# Fitting a nanobody to an antibiotic biosynthesis monooxygenase

How does a binder grip a surface where oily side chains lie among flexible, polar glutamines? It has to cover nonpolar carbon without leaving hydrogen-bonding groups stranded. That is the problem posed by this site, which spans helix, strand and loop on an antibiotic biosynthesis monooxygenase from Euzebyales. Every structure here is computed, and every binding outcome is inferred from those models rather than measured.

Target sequence: MAFGRIVFYPGGTEAQYQAVIDEIGPAFSDVPERIFHTAGASDGGWLMVIIWTSKEAFQRWAQEHIVPAHQRAGERGWQSQPETTDFETLHVLT

Starting nanobody sequence: QVQLQESGGGLVQAGGSLRLSCAASGSTLSITAMGWYRQAPGKEREQVAGIKGRRRTNYADSVKGRFTISRDNDTVYLQMNSLKPEDTAVYYCAAKDMYGDSLGDEYDYWGQGTQVTVSS

Modelled complex:
């Protein structure tokens, strides 16, 4: 079973998203444990859906790359706390 | 790297009220949930109330209708009304980090606790 997460940042913007991605840098690409990543604007904020081979793999990668990247982005990154929903994936078609 | 600091505990007569506050500091922008736990002497720590996001709340049956959890960004509150001697405990603030390594529904950060004592 793979790990899925829906993340919503109230008031989040494309610029904030891009700022965090820019600080992650080359590590954002070619992650074998990532199955799916999509992101876009939603009413009142920024929505992301991720699917990874496991929660543990995502947490390791996020601790190594996202947490430091968000710190470097500072005020350019997210300015609100996220709302998350976790799920186990049964079926992924791309 | 989140620190939690509780305040608002103290001594109160049965039937009285207290409002606990917990301020989170540090890398707080990844916090997805906060809550309150309590532990009386010789008993297991138990969840009193939790809040996911800004408005999804849950309560222990023993406090439902008497306690109200609310959250304003990095601060969570517990309004405790109609207090009973059975509510005497150390109350702990807790927070869940979206990138934390805690298992299941366990919280990632804990405060040091604040004593609430309800006299009869």
């Amino acid at each position: 079973m793979a790990f899925g997460r829906i993340v919503f940042y109230p008031g989040g913007t494309e610029a904030q998203y891009q700022a965090v991605i820019d600080e992650i840098g080359p590590a954002f690409s070619d992650v074998p444990e990532r199955i799916f990543h999509t992101a876009g604007a939603s009413d009142g904020g920024w929505l992301m859906v991720i699917i990874w081979t496991s929660k543990e793999a995502f947490q390791r990668w996020a601790q190594e790359h996202i947490v430091p990247a968000h710190q470097r982005a500072g005020e350019r990154g997210w300015q609100s706390q996220p709302e998350t929903t976790d799920f186990e994936t049964l079926h992924v078609l791309t | 790297q989140v620190q939690l600091q509780e305040s608002g505990g103290g001594l109160v007569q049965a039937g009285g009220s207290l409002r606990l506050s917990c301020a989170a500091s540090g890398s707080t922008l990844s916090i997805t949930a906060m809550g309150w736990y309590r532990q009386a002497p010789g008993k297991e720590r138990e969840q009193v109330a939790g809040i996911k996001g800004r408005r999804r709340t849950n309560y222990a049956d023993s406090v439902k209708g008497r306690f109200t959890i609310s959250r304003d960004n990095d601060t969570v509150y517990l309004q405790m009304n109609s207090l009973k001697p059975e509510d005497t405990a150390v109350y702990y603030c807790a927070a869940k980090d979206m990138y934390g390594d805690s298992l299941g529904d366990e919280y990632d950060y804990w405060g040091q606790g604040t004593q609430v004592t309800v006299s009869s």

Numbering is sequential along each chain and follows no antibody scheme. At the start, the nanobody's CDR1 loop lies along the target's Q79 to T84, while its CDR3 loop reaches both the strands and the helical stretch from F58 to V67. The binder's framework residues R71 and D74 hydrogen-bond to target Q81.

Each round makes one or more swaps in the template, meaning the best nanobody so far, and is judged against it.

## CDR3 and the loops beside it

Round 1. Before I order Y99H in CDR3, tell me: does it hurt binding?

Prediction: Yes, binding is expected to suffer. The binder's Y99 rests against target F58, A62, I66 and V67, and its backbone hydrogen-bonds to target Q63. With histidine, the nanobody has no reliable placement. A smaller, more polar ring probably covers this hydrophobic patch less well. The template keeps Y99.

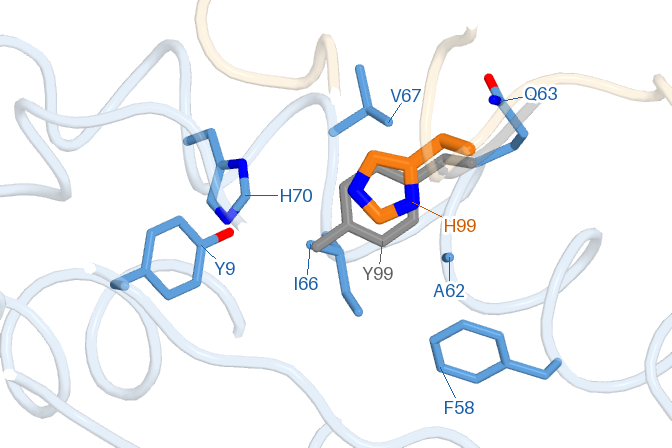
Y99H is shown with the old side chain in gray, the new one in orange, and target residues including F58, A62, I66 and V67 in blue. Here and below, any dashes link polar atoms that lie close in one sampled model; some don't hold up in repeat predictions, and the text doesn't count them.

Round 2. Can I order L29S in CDR1, with Y99R and D101E in CDR3, without losing binding?

Prediction: No, predicted binding drops sharply. In the template, L29 lies against target H70, Q79 and S80, Y99 covers the helical patch, and D101 grazes target Q59. The variant's position is uncertain. Replacing nonpolar surface in both loops is a plausible cause, but the blame cannot be divided among the swaps. None is kept.

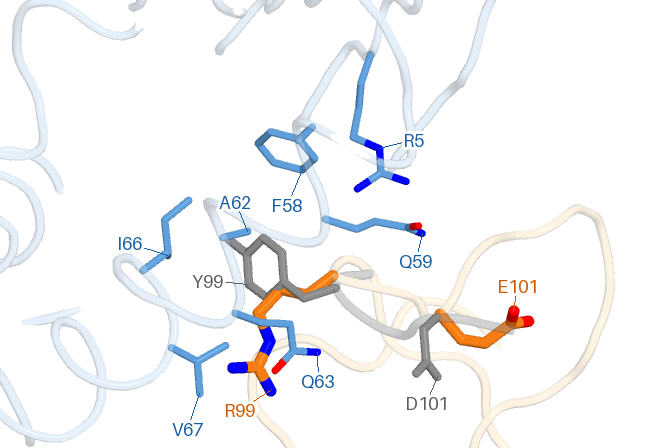
Y99R and D101E appear near target F58, Q59, Q63 and I66, with the variant laid onto the template's pose.

Round 3. What is the expected binding outcome of G53R in CDR2?

Prediction: Probably diminished binding. The binder's G53 only brushes target E83. Arginine could in principle pair with that acid, but the model settles on no dependable arrangement. The position may need glycine's small size or backbone freedom. G53 stays.

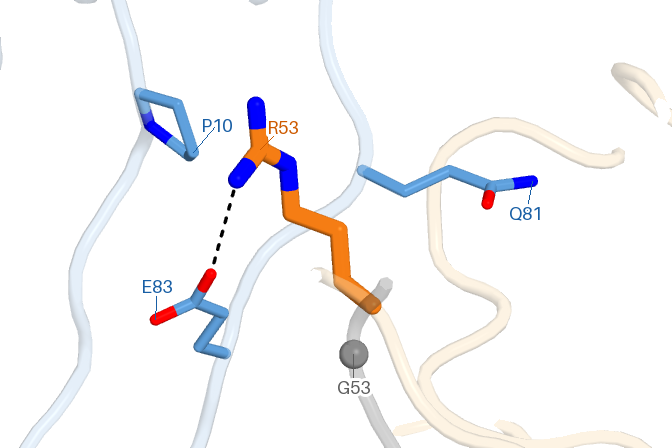
G53R is shown with target P10, Q81 and E83.

Round 4. Before I order S27L, G53H and Y99R, one swap in each CDR, do they hurt binding?

Prediction: Yes, modelled binding suffers badly. The template's S27 and G53 make only glancing contact, with target Q71 and E83 respectively, whereas Y99 is well seated. The new contacts cannot be read with confidence. As in round 2, a charge at the hydrophobic patch is a suspect, although Y99R is not isolated in either. The template stands.

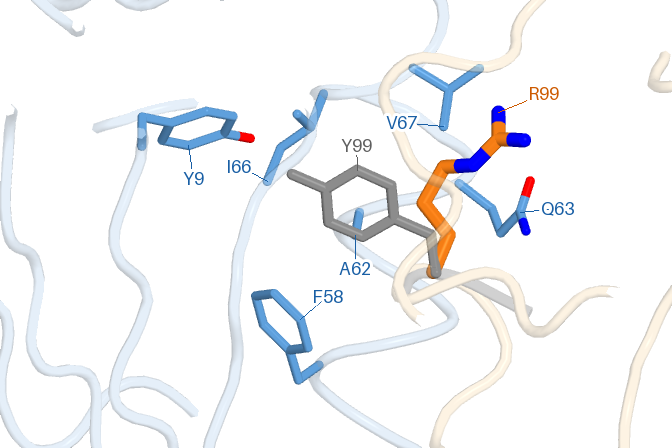
Y99R appears near target F58, A62, I66 and V67, with the variant superimposed on the template's pose.

Round 5. Can I order I31K in CDR1 without worrying about binding?

Prediction: No, binding is expected to fall steeply. The binder's I31 only skims target Q81 and P82, and the lysine variant has no trustworthy placement, so the contacts do not explain a loss this large. Isoleucine may help shape the loop in a way that a long, charged chain cannot. The swap is dropped.

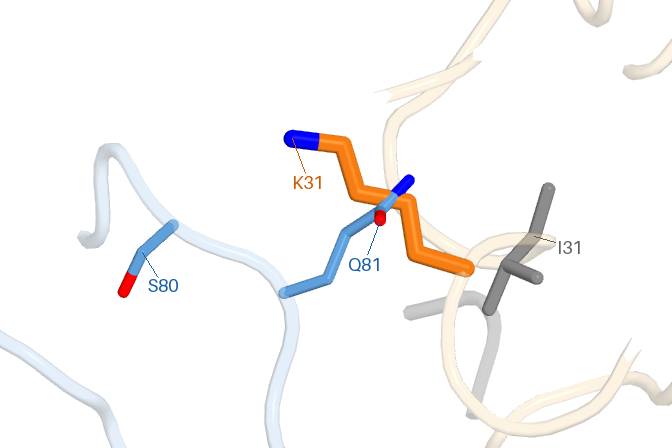
I31K is drawn beside target S80 and Q81, with the variant laid onto the template's pose.

Round 6. What is the expected outcome of Y99N in CDR3?

Prediction: Probably weaker binding. Asparagine puts a short, polar amide where the binder's ring meets target F58 and its neighbours, and the modelled complex becomes uncertain. Hydrogen-bonding ability seems a poor substitute for broad nonpolar contact here. Y99 remains.

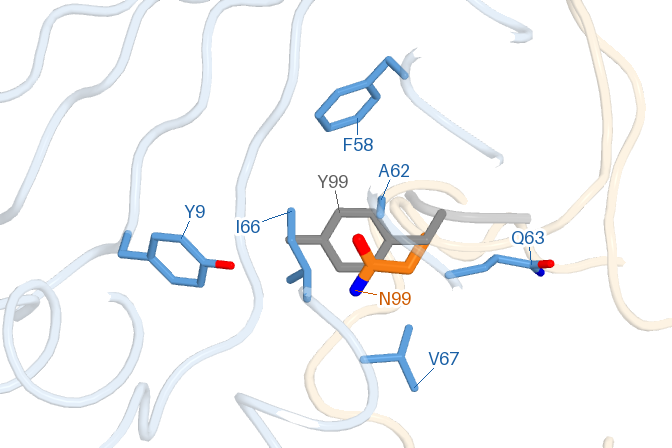
Y99N is shown among target F58, A62, Q63, I66 and V67.

## CDR1 and the CDR3 tip

Round 7. Before I put S27G in CDR1 on the order sheet, does it hurt binding?

Prediction: No, it is computed to be essentially neutral. The binder's serine scarcely reaches target Q71, and glycine makes no lasting contact. There appears to be little to lose at this edge of the interface. With no gain, the template keeps S27.

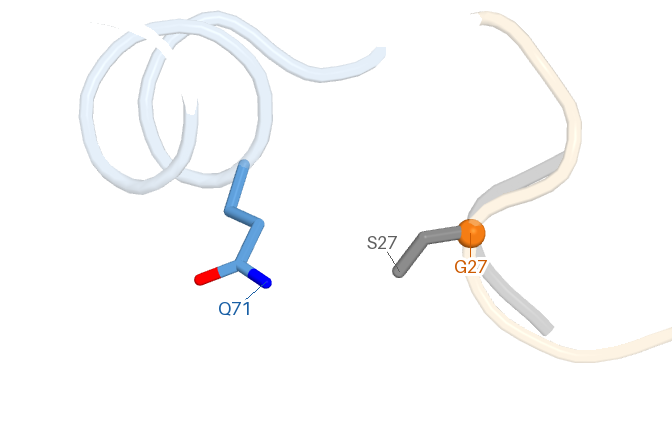
S27G is shown beside target Q71.

Round 8. Can I order S30H in CDR1 without losing binding?

Prediction: Yes, predicted binding holds steady. The binder's S30 just grazes target P82, while histidine leans on target V67 and hydrogen-bonds to target H70. These new contacts bring no clear benefit, perhaps because stripping water from a polar ring offsets them. The swap is not carried forward.

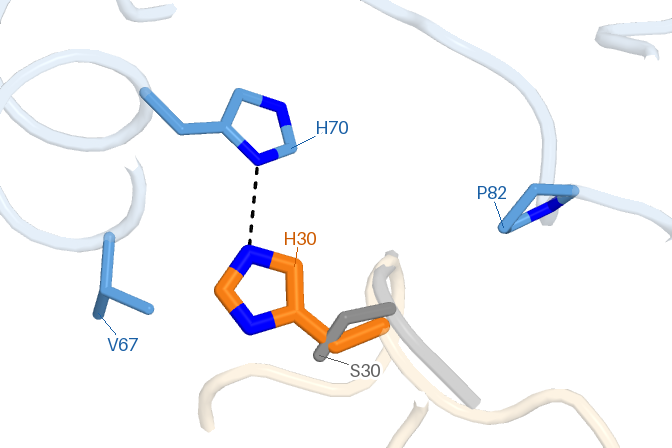
S30H is shown with target V67, H70 and P82.

Round 9. What should I expect from T28H and I31Q in CDR1 together with G100Q in CDR3?

Prediction: Probably much weaker binding. The template's T28 and G100 form backbone hydrogen bonds with target Q81 and Q59 respectively, and its I31 lightly touches target Q81 and P82. The variant cannot be placed reliably. I31Q echoes the polar substitution of round 5, but any of the swaps could contribute. All are discarded.

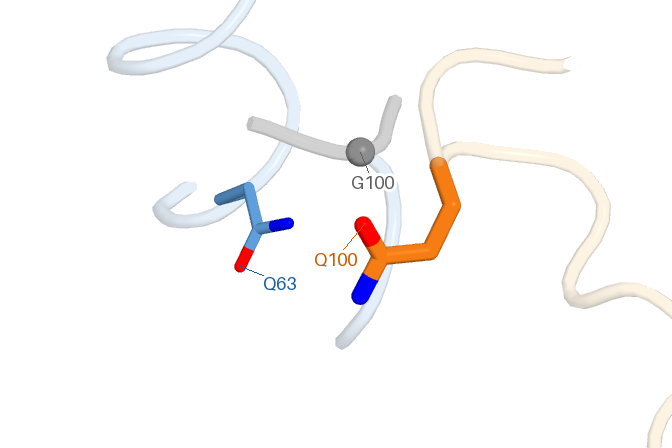
G100Q is shown beside target Q63.

Round 10. Before I order Y99A in CDR3, does it hurt binding?

Prediction: Yes, computed binding weakens. Alanine leaves only a methyl group where the binder's tyrosine spans target F58, A62, I66 and V67, and no convincing complex emerges. Since alanine is itself nonpolar, the patch seems to need size as well as hydrophobicity. The template is unchanged.

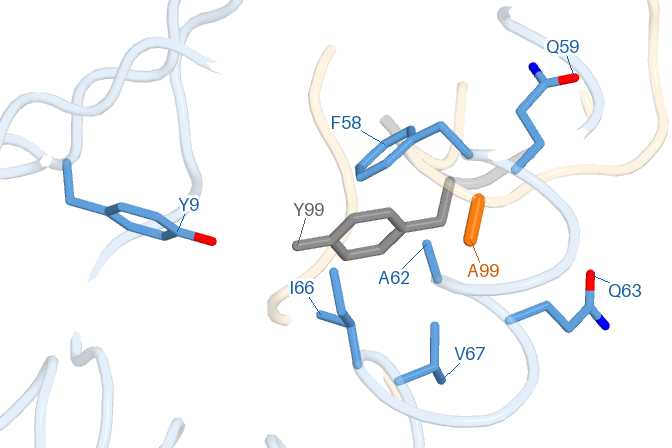
Y99A is shown with target F58, A62, I66 and V67.

Round 11. Can I safely order G100K in CDR3?

Prediction: Yes, binding is expected to stay about the same. Lysine gives up glycine's backbone hydrogen bond to target Q59 and only brushes that residue. Elsewhere, binder L29 loses contact with target S80, and binder K96 no longer sits near the like charge of target K55. The lost contacts and eased repulsion may cancel. The swap is not adopted.

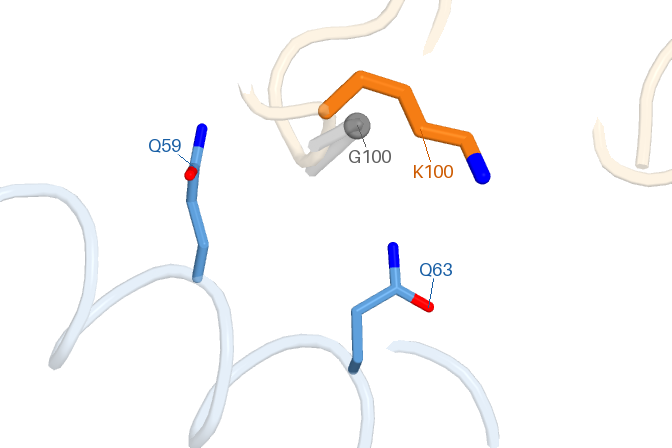
G100K is shown with target Q59 and Q63.

Round 12. What is the expected binding outcome of Y99T in CDR3?

Prediction: Probably diminished binding. The tyrosine's seat on the target helix gives way to an uncertain placement. Threonine, like histidine, asparagine and alanine, is smaller than tyrosine, which suggests that a large aromatic face is what suits this patch. Y99 stays.

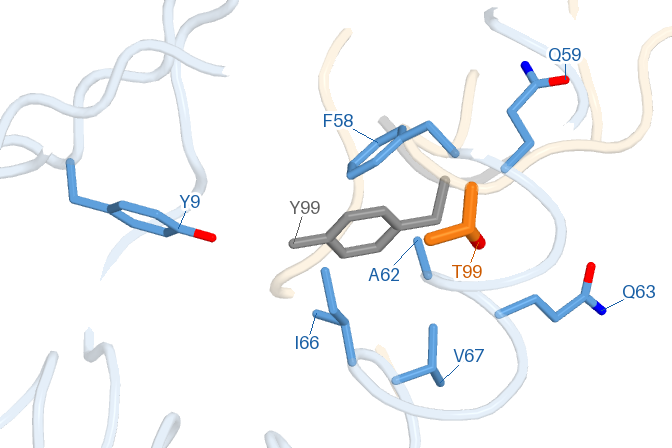
Y99T is shown among target F58, A62, Q63, I66 and V67.

## Around the target's H70 and Q59

Round 13. Before I order L29Y in CDR1, tell me: does it hurt binding?

Prediction: No, it is predicted to help greatly. Leucine lies against target H70, Q79 and S80. Tyrosine keeps the H70 contact, meets target W78 and forms a backbone hydrogen bond with target Y9. An aromatic ring with a polar tip plausibly suits these aromatic neighbours.

Other contacts shift too. Binder I31 settles against target Q81, binder T28 loses its backbone bond to that residue, and binder T32 leaves target P82. Binder K96 is also no longer close to target K55. The L29Y variant becomes the template.

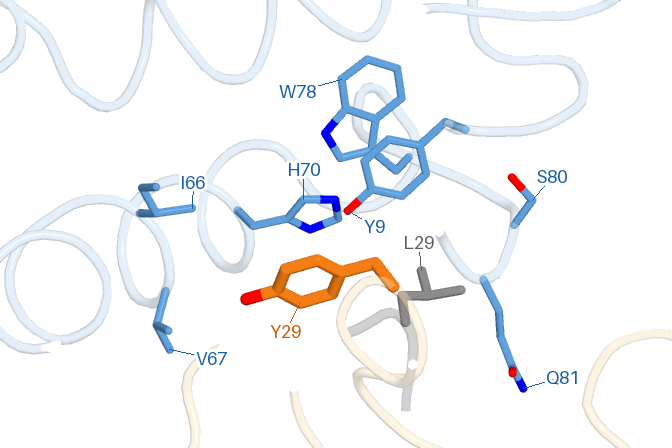
L29Y is shown with target Y9, H70, W78 and S80.

Round 14. Can I add S30F in CDR1 without losing binding?

Prediction: No, modelled binding drops sharply. Where serine grazes target P82, phenylalanine presses against target V67 and H70. Binder M98 gains contact with target T84, but binder I31 loses its hold on target Q81. The contacts alone do not account for so large a fall, though the ring may be hard to accommodate in this version of the nanobody. The template stands.

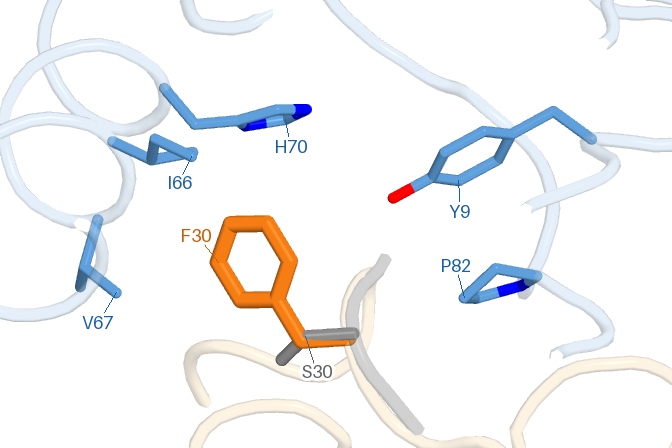
S30F is shown with target I66, V67, H70 and P82.

Round 15. What is the expected outcome of G100L in CDR3?

Prediction: Probably improved binding. Leucine trades glycine's backbone hydrogen bond with target Q59 for faint contact with target Q59 and Q63, and binder Y29 slips off target W78. These changes do not explain the gain. Together with round 11, they suggest that glycine's bond is dispensable. L100 joins Y29 in the template.

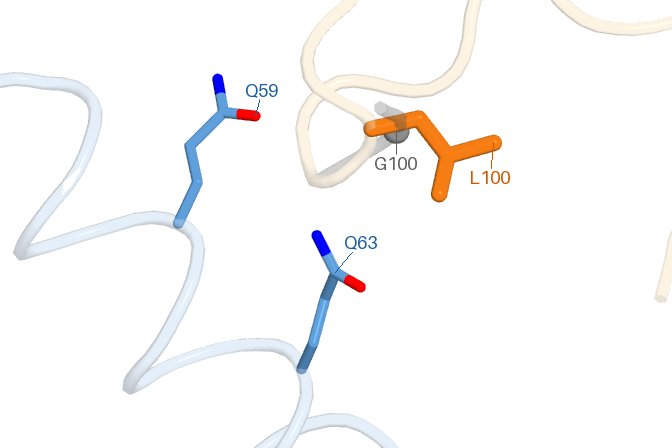
G100L is shown beside target Q59 and Q63.

Round 16. Before I order S30F, I31V and M34T together in CDR1, do they hurt binding?

Prediction: No, they are computed to help. Binder F30 replaces serine's light touch on target P82 with contact across target I66, V67 and H70. Binder V31 rests on target Q81 as isoleucine did, while T34 lacks even methionine's faint contact there. The binder's Y29 regains target W78, and its R71 loses a hydrogen bond to target Q81.

S30F is costly in round 14, so its surroundings seem to matter. Smaller side chains at 31 and 34 might let the loop seat the ring, but L100 is also new since then, and no swap can claim the gain alone. All three enter the template.

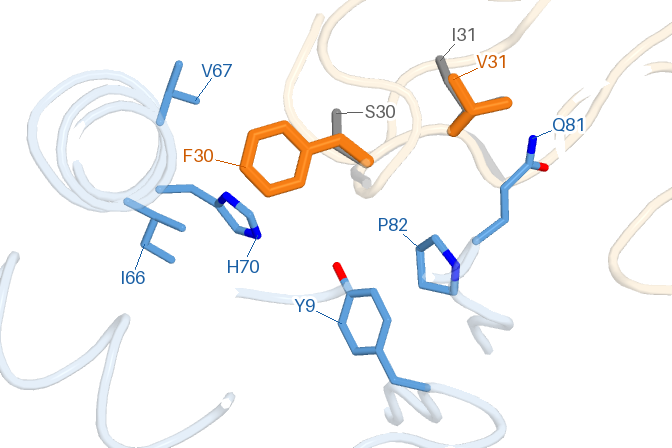
S30F and I31V are shown with target I66, V67, H70 and Q81.

Round 17. Can I order F30T in CDR1 without worrying about binding?

Prediction: No, binding is expected to drop. Threonine gives up the ring's contacts with target I66, V67 and H70 and merely skims target P82. Binder Y29 loses target W78, and binder M98 loses a backbone hydrogen bond to target Q59. Binder Y99 gains contact with target V67 and binder L100 a backbone bond to target Q59, apparently without making up the difference. In this setting the ring seems useful, so F30 stays.

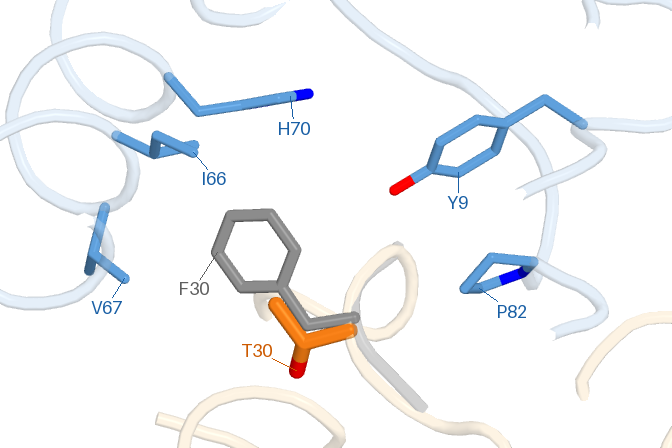
F30T is shown with target I66, V67, H70 and P82.

## The interface as a whole

The best design is the template from round 16, carrying L29Y, S30F, I31V, M34T and G100L. It is predicted to bind far better than the starting nanobody, and its interface is modelled with confidence.

Final sequence: QVQLQESGGGLVQAGGSLRLSCAASGSTYFVTATGWYRQAPGKEREQVAGIKGRRRTNYADSVKGRFTISRDNDTVYLQMNSLKPEDTAVYYCAAKDMYLDSLGDEYDYWGQGTQVTVSS

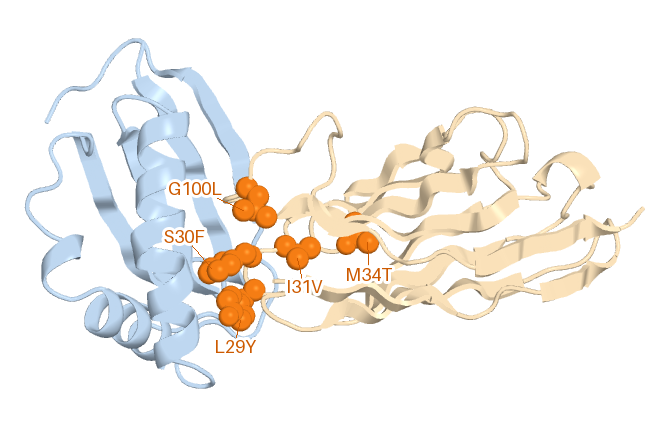
The whole final complex shows the target in pale blue and the binder in pale orange, with side chains that differ from the start as orange spheres.

The predictions favor large aromatic side chains at binder positions 29, 30 and 99. Y99 covers target F58, A62 and I66, with a backbone bond to target Q63. Y29 meets target H70 and W78 and bonds to target Y9. F30 covers target I66, V67 and H70, but is favored only in the design that also carries V31, T34 and L100.

Around these rings, binder M98 rests on target P82 and T84 and forms backbone bonds with target R5 and Q59, while binder T32 also meets target T84. Target Q81 lies against the binder's V31 and R71 and hydrogen-bonds to its D74. The favored designs keep a branched nonpolar residue at binder position 31, and leucine is preferred to glycine at 100 despite little direct contact.

The predictions argue against shrinking the binder's Y99, placing lysine at 31 or arginine at 53, and adding bulk at 30 without checking it in the context of the surrounding loops.